The target is a DUF3088 domain-containing protein from Sphingopyxis.

Target sequence: MCMQPMLYLLKPADEDPPVVCPESALVEGLLVYYPAILDAVGVKRIGFARPRPDLVAALGEAYQGAPVLHFPKGAETPADAEATPEGERFLAGPDAIASYFASLGLAGRLAS

Starting antibody Fv, with heavy (HC) and light (LC) chains each numbered sequentially: VH: EVQLQQSGPELVRPGASMKISCKASGYIFILYYMNWVKQSHGKNLEWIGLIRPFDGDTSYNQKFKGKATLTVDKSSSTAYMELLSLTSEDSAVYYCARDNSWDFDYPRLYYWGQGTTLTVSS VL: QAVVTQESALTTSPGETVTLTCRSSTGAVTTSNGANWVQEKPDHLFTGLIGGTSNRIPGVPARFSGSLIGDKAALTITGAQTEDEAIYFCALYIDEQLVFGGGTKLTVL

All structures and binding changes here were predicted by a computational model, not measured.

## Design 1

The first design made the changes HC Asn100Lys/LC Ser32Phe. Neither old residue had assignable contacts, because the starting antibody could not be placed reliably on the target.

The result was a better predicted binder and became the incumbent. LC Phe32 lay against target Glu61 and Ala62, while HC Lys100 made no consistent contact. The added nonpolar surface may have helped settle the complex, though neither change was tested alone.

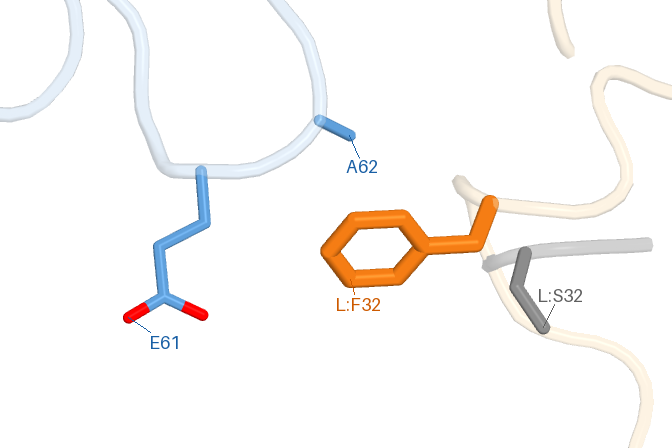
LC Ser32Phe beside target Glu61 and Ala62, with the old side chain gray, the new one orange and target residues blue. Only one of the repeated predictions is pictured each time, with dashes for its possible hydrogen bonds; the text follows the consensus of the predictions, so the two can differ.

## Design 2

Next came HC Asp103Leu/Tyr110Asn. HC Asp103 had formed salt bridges with target Arg50 and Arg52 and backbone hydrogen bonds involving Arg50 and Ala66. HC Tyr110 only grazed target Glu82.

This was a far poorer predicted binder than the incumbent, with no reliable placement. Leucine cannot pair with arginine's charge, so losing the aspartate is the likelier cause, although the second change may have contributed.

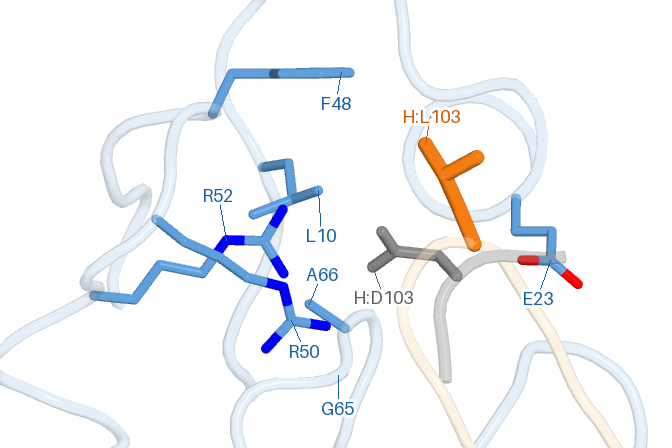
HC Asp103Leu with target Arg50, Arg52 and Ala66.

## Design 3

HC Asp105Glu lengthened an acidic residue that formed a salt bridge with target Arg50 and a hydrogen bond to the Gln64 backbone.

Predicted binding was essentially unchanged, and the incumbent stayed. The glutamate kept the salt bridge and rested against Arg50 but lost the hydrogen bond, plausibly an even trade.

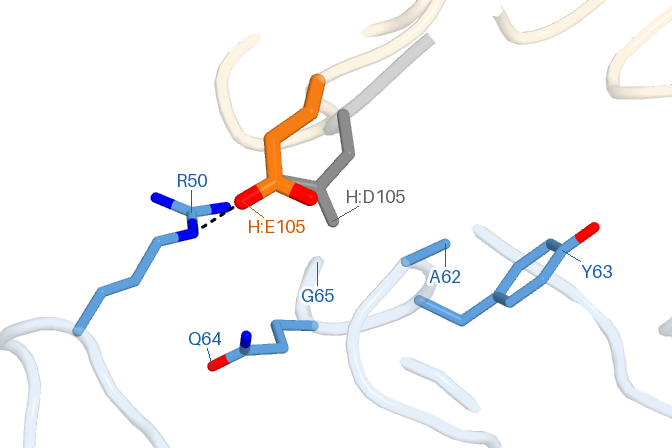
HC Asp105Glu with target Arg50 and Gln64.

## Design 4

HC Phe104Gln replaced an aromatic ring that sat against target Gly65 and Ala92.

A better predicted binder emerged and took over as incumbent. The glutamine touched the same residues, and HC Asp105 gained contact with target Gln64. A slimmer, polar side chain may suit this spot, where target backbone is exposed, and let the neighboring loop residues sit closer.

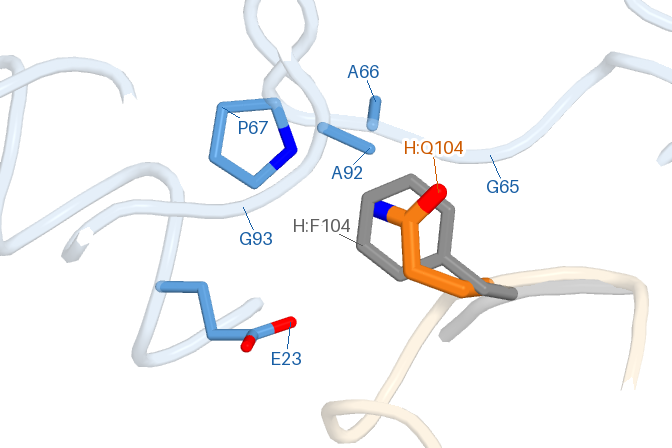
HC Phe104Gln with target Gly65, Pro67 and Ala92.

## Design 5

HC Leu31Phe enlarged a side chain that brushed target Glu23, Leu26 and Pro94.

The design was a comparable predicted binder and was not kept. The ring made fuller contact with those helical residues and also reached target Pro22. The contacts do not explain why this brought no gain.

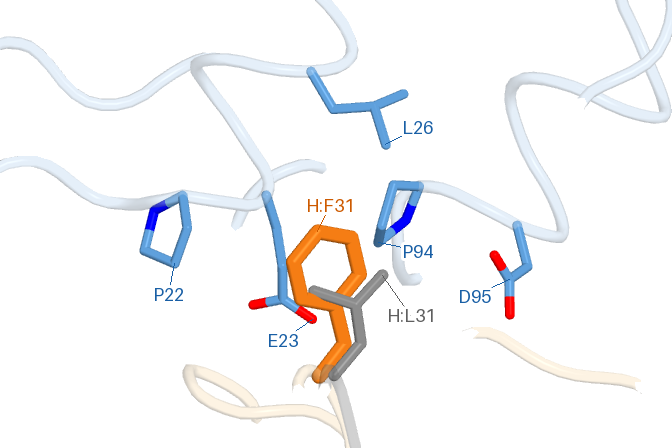
HC Leu31Phe with target Pro22, Glu23, Leu26 and Pro94.

## Design 6

HC Ile28Asn put an amide in place of a hydrophobic side chain touching target Leu110 and Ser112.

It proved neither a better nor a poorer predicted binder, so the incumbent stood. The asparagine gave up those contacts and hydrogen-bonded to target Asp95, an exchange that apparently balanced out.

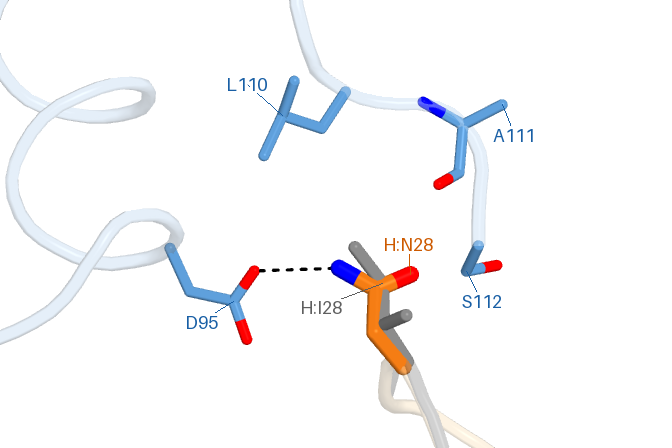
HC Ile28Asn with target Asp95, Leu110 and Ser112.

## Design 7

This design combined HC Ile28Asn/HC Asp105Glu/LC Thr31Glu. HC Ile28 had touched target Leu110 and Ser112, and LC Thr31 target Pro85. HC Asp105 paired with target Arg50 and hydrogen-bonded to the backbone of Gln64 and Gly65.

Together they gave a better predicted binder, and all were carried forward. HC Asn28 hydrogen-bonded to target Asp95 and touched Ser112. HC Glu105 kept the aspartate's bonds and reached target Ala62. LC Glu31 also met Ala62, despite lying near the like charge of target Glu86.

Both HC changes had been neutral singly, so the gain could reflect the LC change or the combination. Contacts elsewhere shifted too, suggesting a small repositioning.

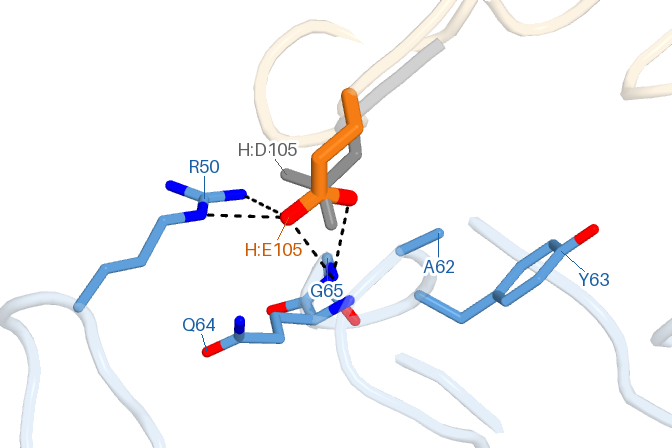
HC Asp105Glu with target Arg50, Ala62, Gln64 and Gly65.

## Design 8

In HC Tyr32His/Trp102Lys/Gln104Met, the outgoing tyrosine had hydrogen-bonded to target Asp95 and leaned against it. The tryptophan covered target Pro22 and Glu23, and the glutamine touched Gly65 and Ala92.

The incumbent remained, as this was a much poorer predicted binder. HC His32 kept only the hydrogen bond, HC Lys102 kept only a backbone bond to target Glu23, and HC Met104 added contact with target Ala66. Lost packing at HC positions 32 and 102 may have outweighed that addition.

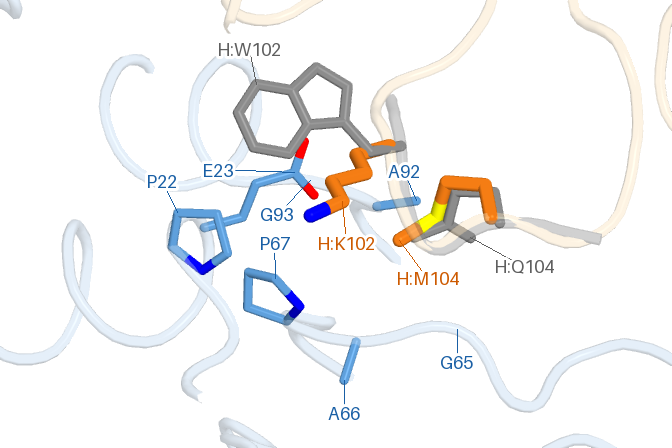
HC Gln104Met/Trp102Lys with target Pro22, Glu23, Gly65 and Ala92.

## Design 9

HC Glu105Gln/Tyr106Leu/Arg108Gly altered residues that respectively paired with target Arg50, rested on Tyr63 and formed a salt bridge with Glu82.

What resulted was a far poorer predicted binder, which was set aside. It had no dependable position on the target. Removing charges and an aromatic ring together probably stripped too much from this loop, though their shares cannot be separated.

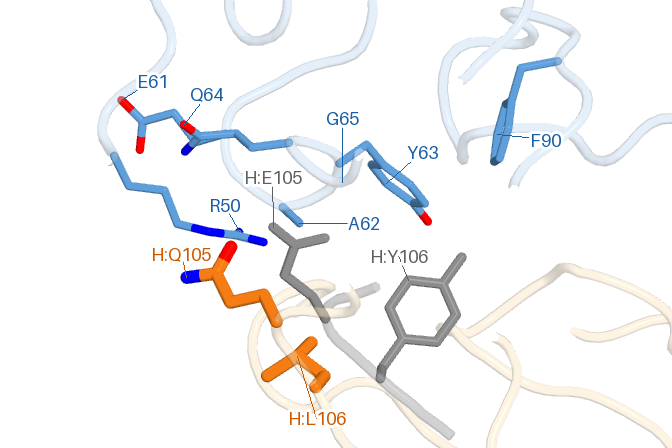
HC Glu105Gln/Tyr106Leu with target Arg50, Tyr63 and Gln64.

## Design 10

HC Glu105Trp exchanged the acid engaging target Arg50 and the Gln64–Gly65 backbone for a large aromatic group.

This change alone produced a much poorer predicted binder and was dropped. The tryptophan made only glancing contact with target Arg50 and Ala62, and HC Trp102 lost its contact with target Pro22. Since aspartate and glutamate both served here, the site probably needs a compact carboxylate that offers charge and accepts hydrogen bonds.

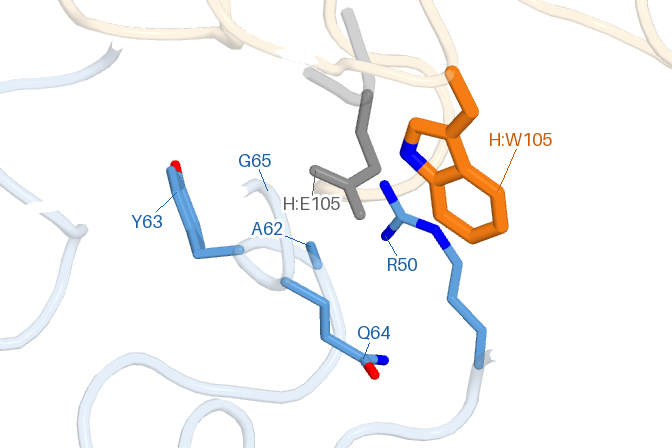
HC Glu105Trp with target Arg50, Ala62, Gln64 and Gly65.

## Design 11

HC Arg52Tyr/Trp102Pro changed an arginine with no persistent target contact and a tryptophan that lay over target Pro22 and Glu23, with a backbone hydrogen bond to the latter.

Against the incumbent, it was a far poorer predicted binder. The model could not position it with confidence, leaving no contacts to show which change was responsible.

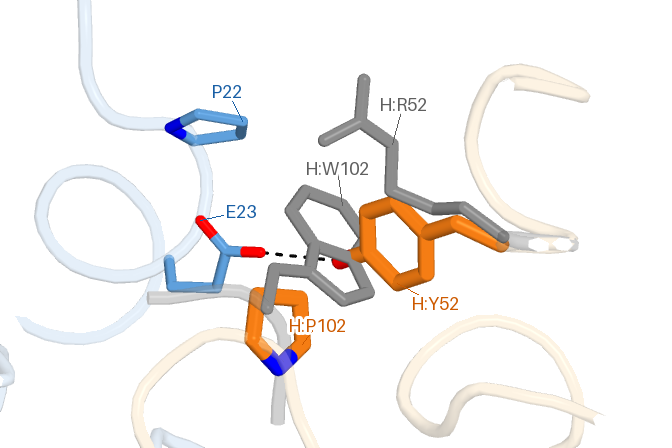
HC Trp102Pro/Arg52Tyr near target Pro22 and Glu23.

## Design 12

The changes here were HC Trp102Pro/HC Tyr106Phe/LC Ser54Val. HC Trp102 covered target Pro22 and Glu23, HC Tyr106 met target Tyr63, and LC Ser54 skimmed target Ala83 and Pro85.

The design was a better predicted binder and replaced the incumbent. HC Pro102 touched target Glu23, HC Phe106 stayed against Tyr63, and LC Val54 fitted more closely against Ala83 and Pro85, a patch suited to a small hydrophobic group. HC Arg52 now formed a salt bridge with target Glu23, and HC Phe54 reached target Pro22.

No single change can be credited. Still, the smaller proline may have opened a path for HC Arg52, which would explain why it fared so differently in design 11, where that arginine was gone.

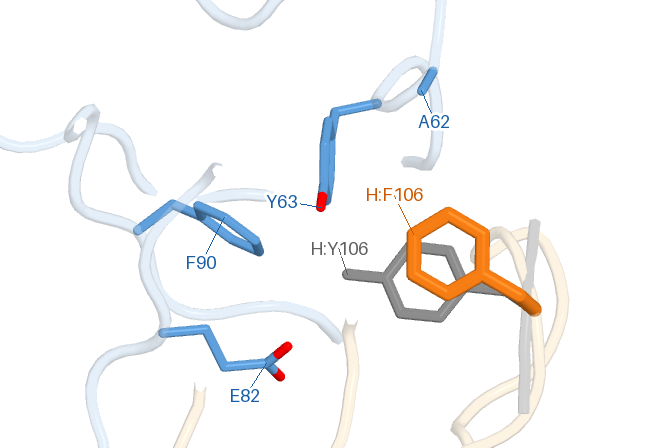
HC Tyr106Phe with target Ala62, Tyr63 and Phe90.

## Design 13

HC Pro102Trp/HC Arg108Asn/LC Glu31Phe replaced the proline on target Glu23, the arginine paired with target Glu82, and the glutamate touching target Ala62 and Pro85 near Glu86.

It was a much poorer predicted binder and went no further. HC Trp102 spread across target Cys21, Pro22 and Glu23, while LC Phe31 retained only Pro85. HC Asn108 made no lasting contact, and HC Asn28 came away from the target. Tryptophan had served in earlier incumbents, so the missing arginine is a plausible cause, even though HC Lys100 took up a salt bridge with target Glu82.

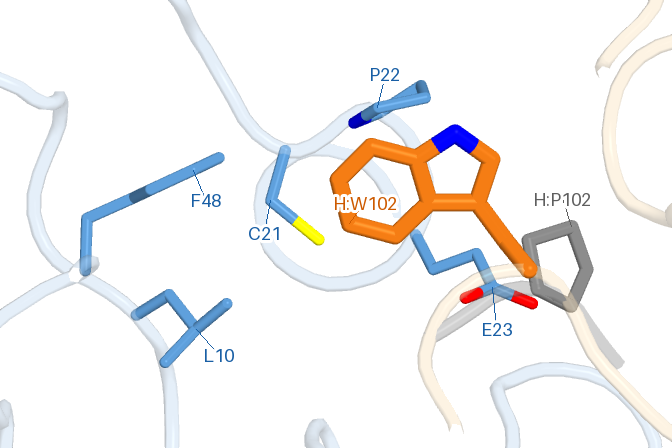
HC Pro102Trp with target Cys21, Pro22 and Glu23.

## Design 14

In HC Asp103Tyr/Gln104Tyr/Phe106Trp, the original aspartate had paired with target Arg50 and Arg52. The glutamine touched target Gly65 and Ala92 and hydrogen-bonded to the Pro67 backbone, and the phenylalanine rested on Tyr63.

The larger rings yielded a far poorer predicted binder, leaving the incumbent in place. HC Tyr103 touched target Gly65 and Ala66, HC Tyr104 met Phe90 and Ala92, and HC Trp106 met Ala62 and Tyr63. This packing apparently could not replace the lost salt bridges and hydrogen bonds.

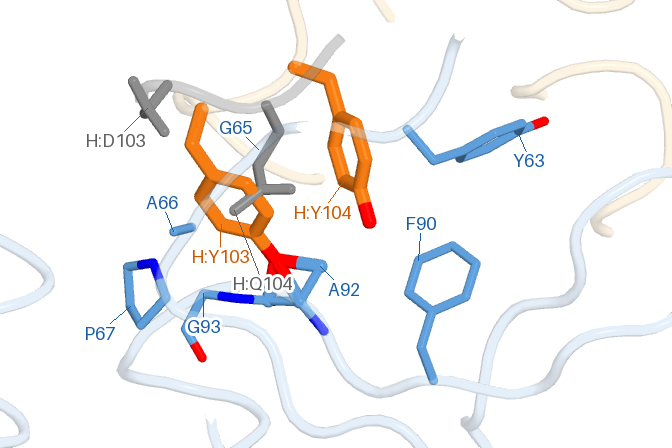
HC Asp103Tyr/Gln104Tyr with target Gly65, Ala66, Phe90 and Ala92.

## Design 15

HC Tyr32Phe/HC Asp103Gln/LC Val54Leu altered the tyrosine hydrogen-bonded to target Asp95, the aspartate paired with target Arg50 and Arg52, and the valine against target Ala83 and Pro85.

This was a much poorer predicted binder and was not retained. LC Leu54 kept the valine's contacts, but HC Phe32, lacking a hydroxyl, lost the hydrogen bond. HC Gln103 left the arginines and lay among target Glu23, Ala66, Pro67, Ala92 and Gly93. As in designs 2 and 14, the missing negative charge is a leading suspect, though it was never removed alone.

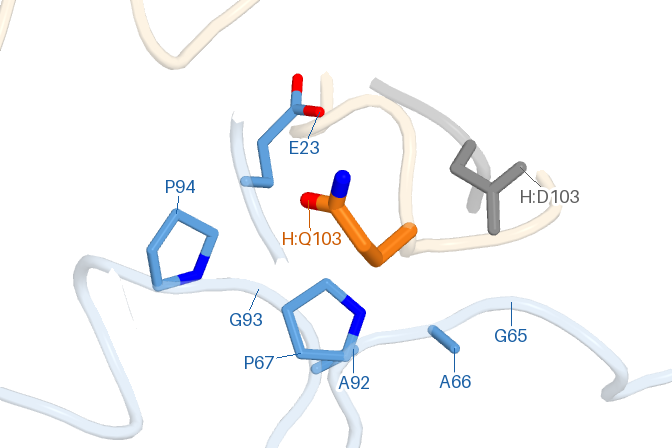
HC Asp103Gln with target Glu23, Ala66, Pro67 and Ala92.

## Design 16

LC Asn55Pro changed a residue that touched target Glu82 and Ala83 and hydrogen-bonded to the Ala83 backbone.

The outcome was a poorer predicted binder, and the incumbent held. Proline kept the packing but lost the hydrogen bond, which it cannot donate. That loss probably accounts for the decline, despite a regained backbone bond between LC Gly52 and target Tyr63.

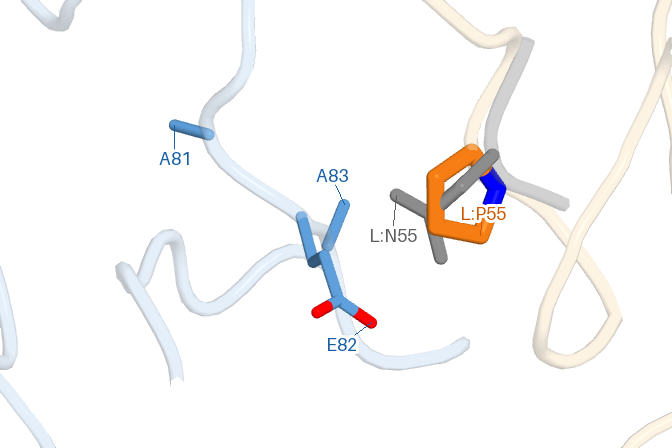
LC Asn55Pro with target Ala81, Glu82 and Ala83.

## The resulting antibody

Design 12 was the best overall, a far better predicted binder than the start, with a confidently modelled interface. It carried HC Ile28Asn/Asn100Lys/Trp102Pro/Phe104Gln/Asp105Glu/Tyr106Phe and LC Thr31Glu/Ser32Phe/Ser54Val.

Final sequence: VH: EVQLQQSGPELVRPGASMKISCKASGYNFILYYMNWVKQSHGKNLEWIGLIRPFDGDTSYNQKFKGKATLTVDKSSSTAYMELLSLTSEDSAVYYCARDKSPDQEFPRLYYWGQGTTLTVSS VL: QAVVTQESALTTSPGETVTLTCRSSTGAVTEFNGANWVQEKPDHLFTGLIGGTVNRIPGVPARFSGSLIGDKAALTITGAQTEDEAIYFCALYIDEQLVFGGGTKLTVL

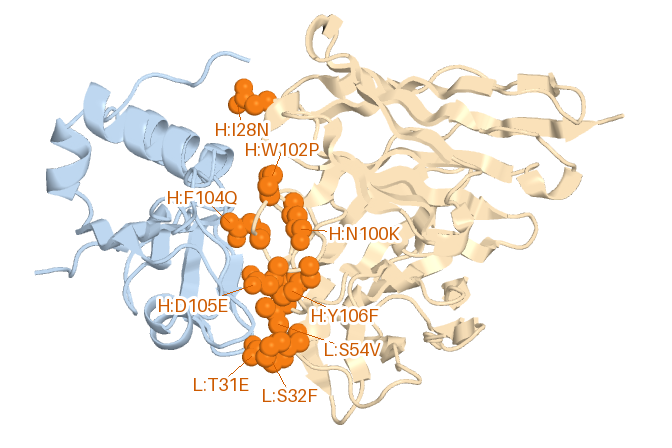
The final complex, with the target pale blue, the antibody pale orange and side chains that differ from the start as orange spheres.

The predictions favored an interface centered on the third HC binding loop, with acids at HC 103 and 105 facing target Arg50 and, for HC 103, Arg52. Between them, glutamine suited HC 104 better than phenylalanine. The best design also had an aromatic ring at HC 106 against target Tyr63, HC Arg108 opposite target Glu82, and HC Pro102 with HC Arg52 at target Glu23, though these roles were never isolated.

Around that center, the favored designs offered hydrogen-bond donors: HC Asn28 and Tyr32 for target Asp95, and LC Asn55 for the target Ala83 backbone. Nonpolar LC Phe32 and Val54 covered the target's Glu61–Ala62 and Ala83/Pro85 patches. The predictions argued against removing the central charges, crowding that loop with larger rings, or trading a hydrogen bond for packing alone.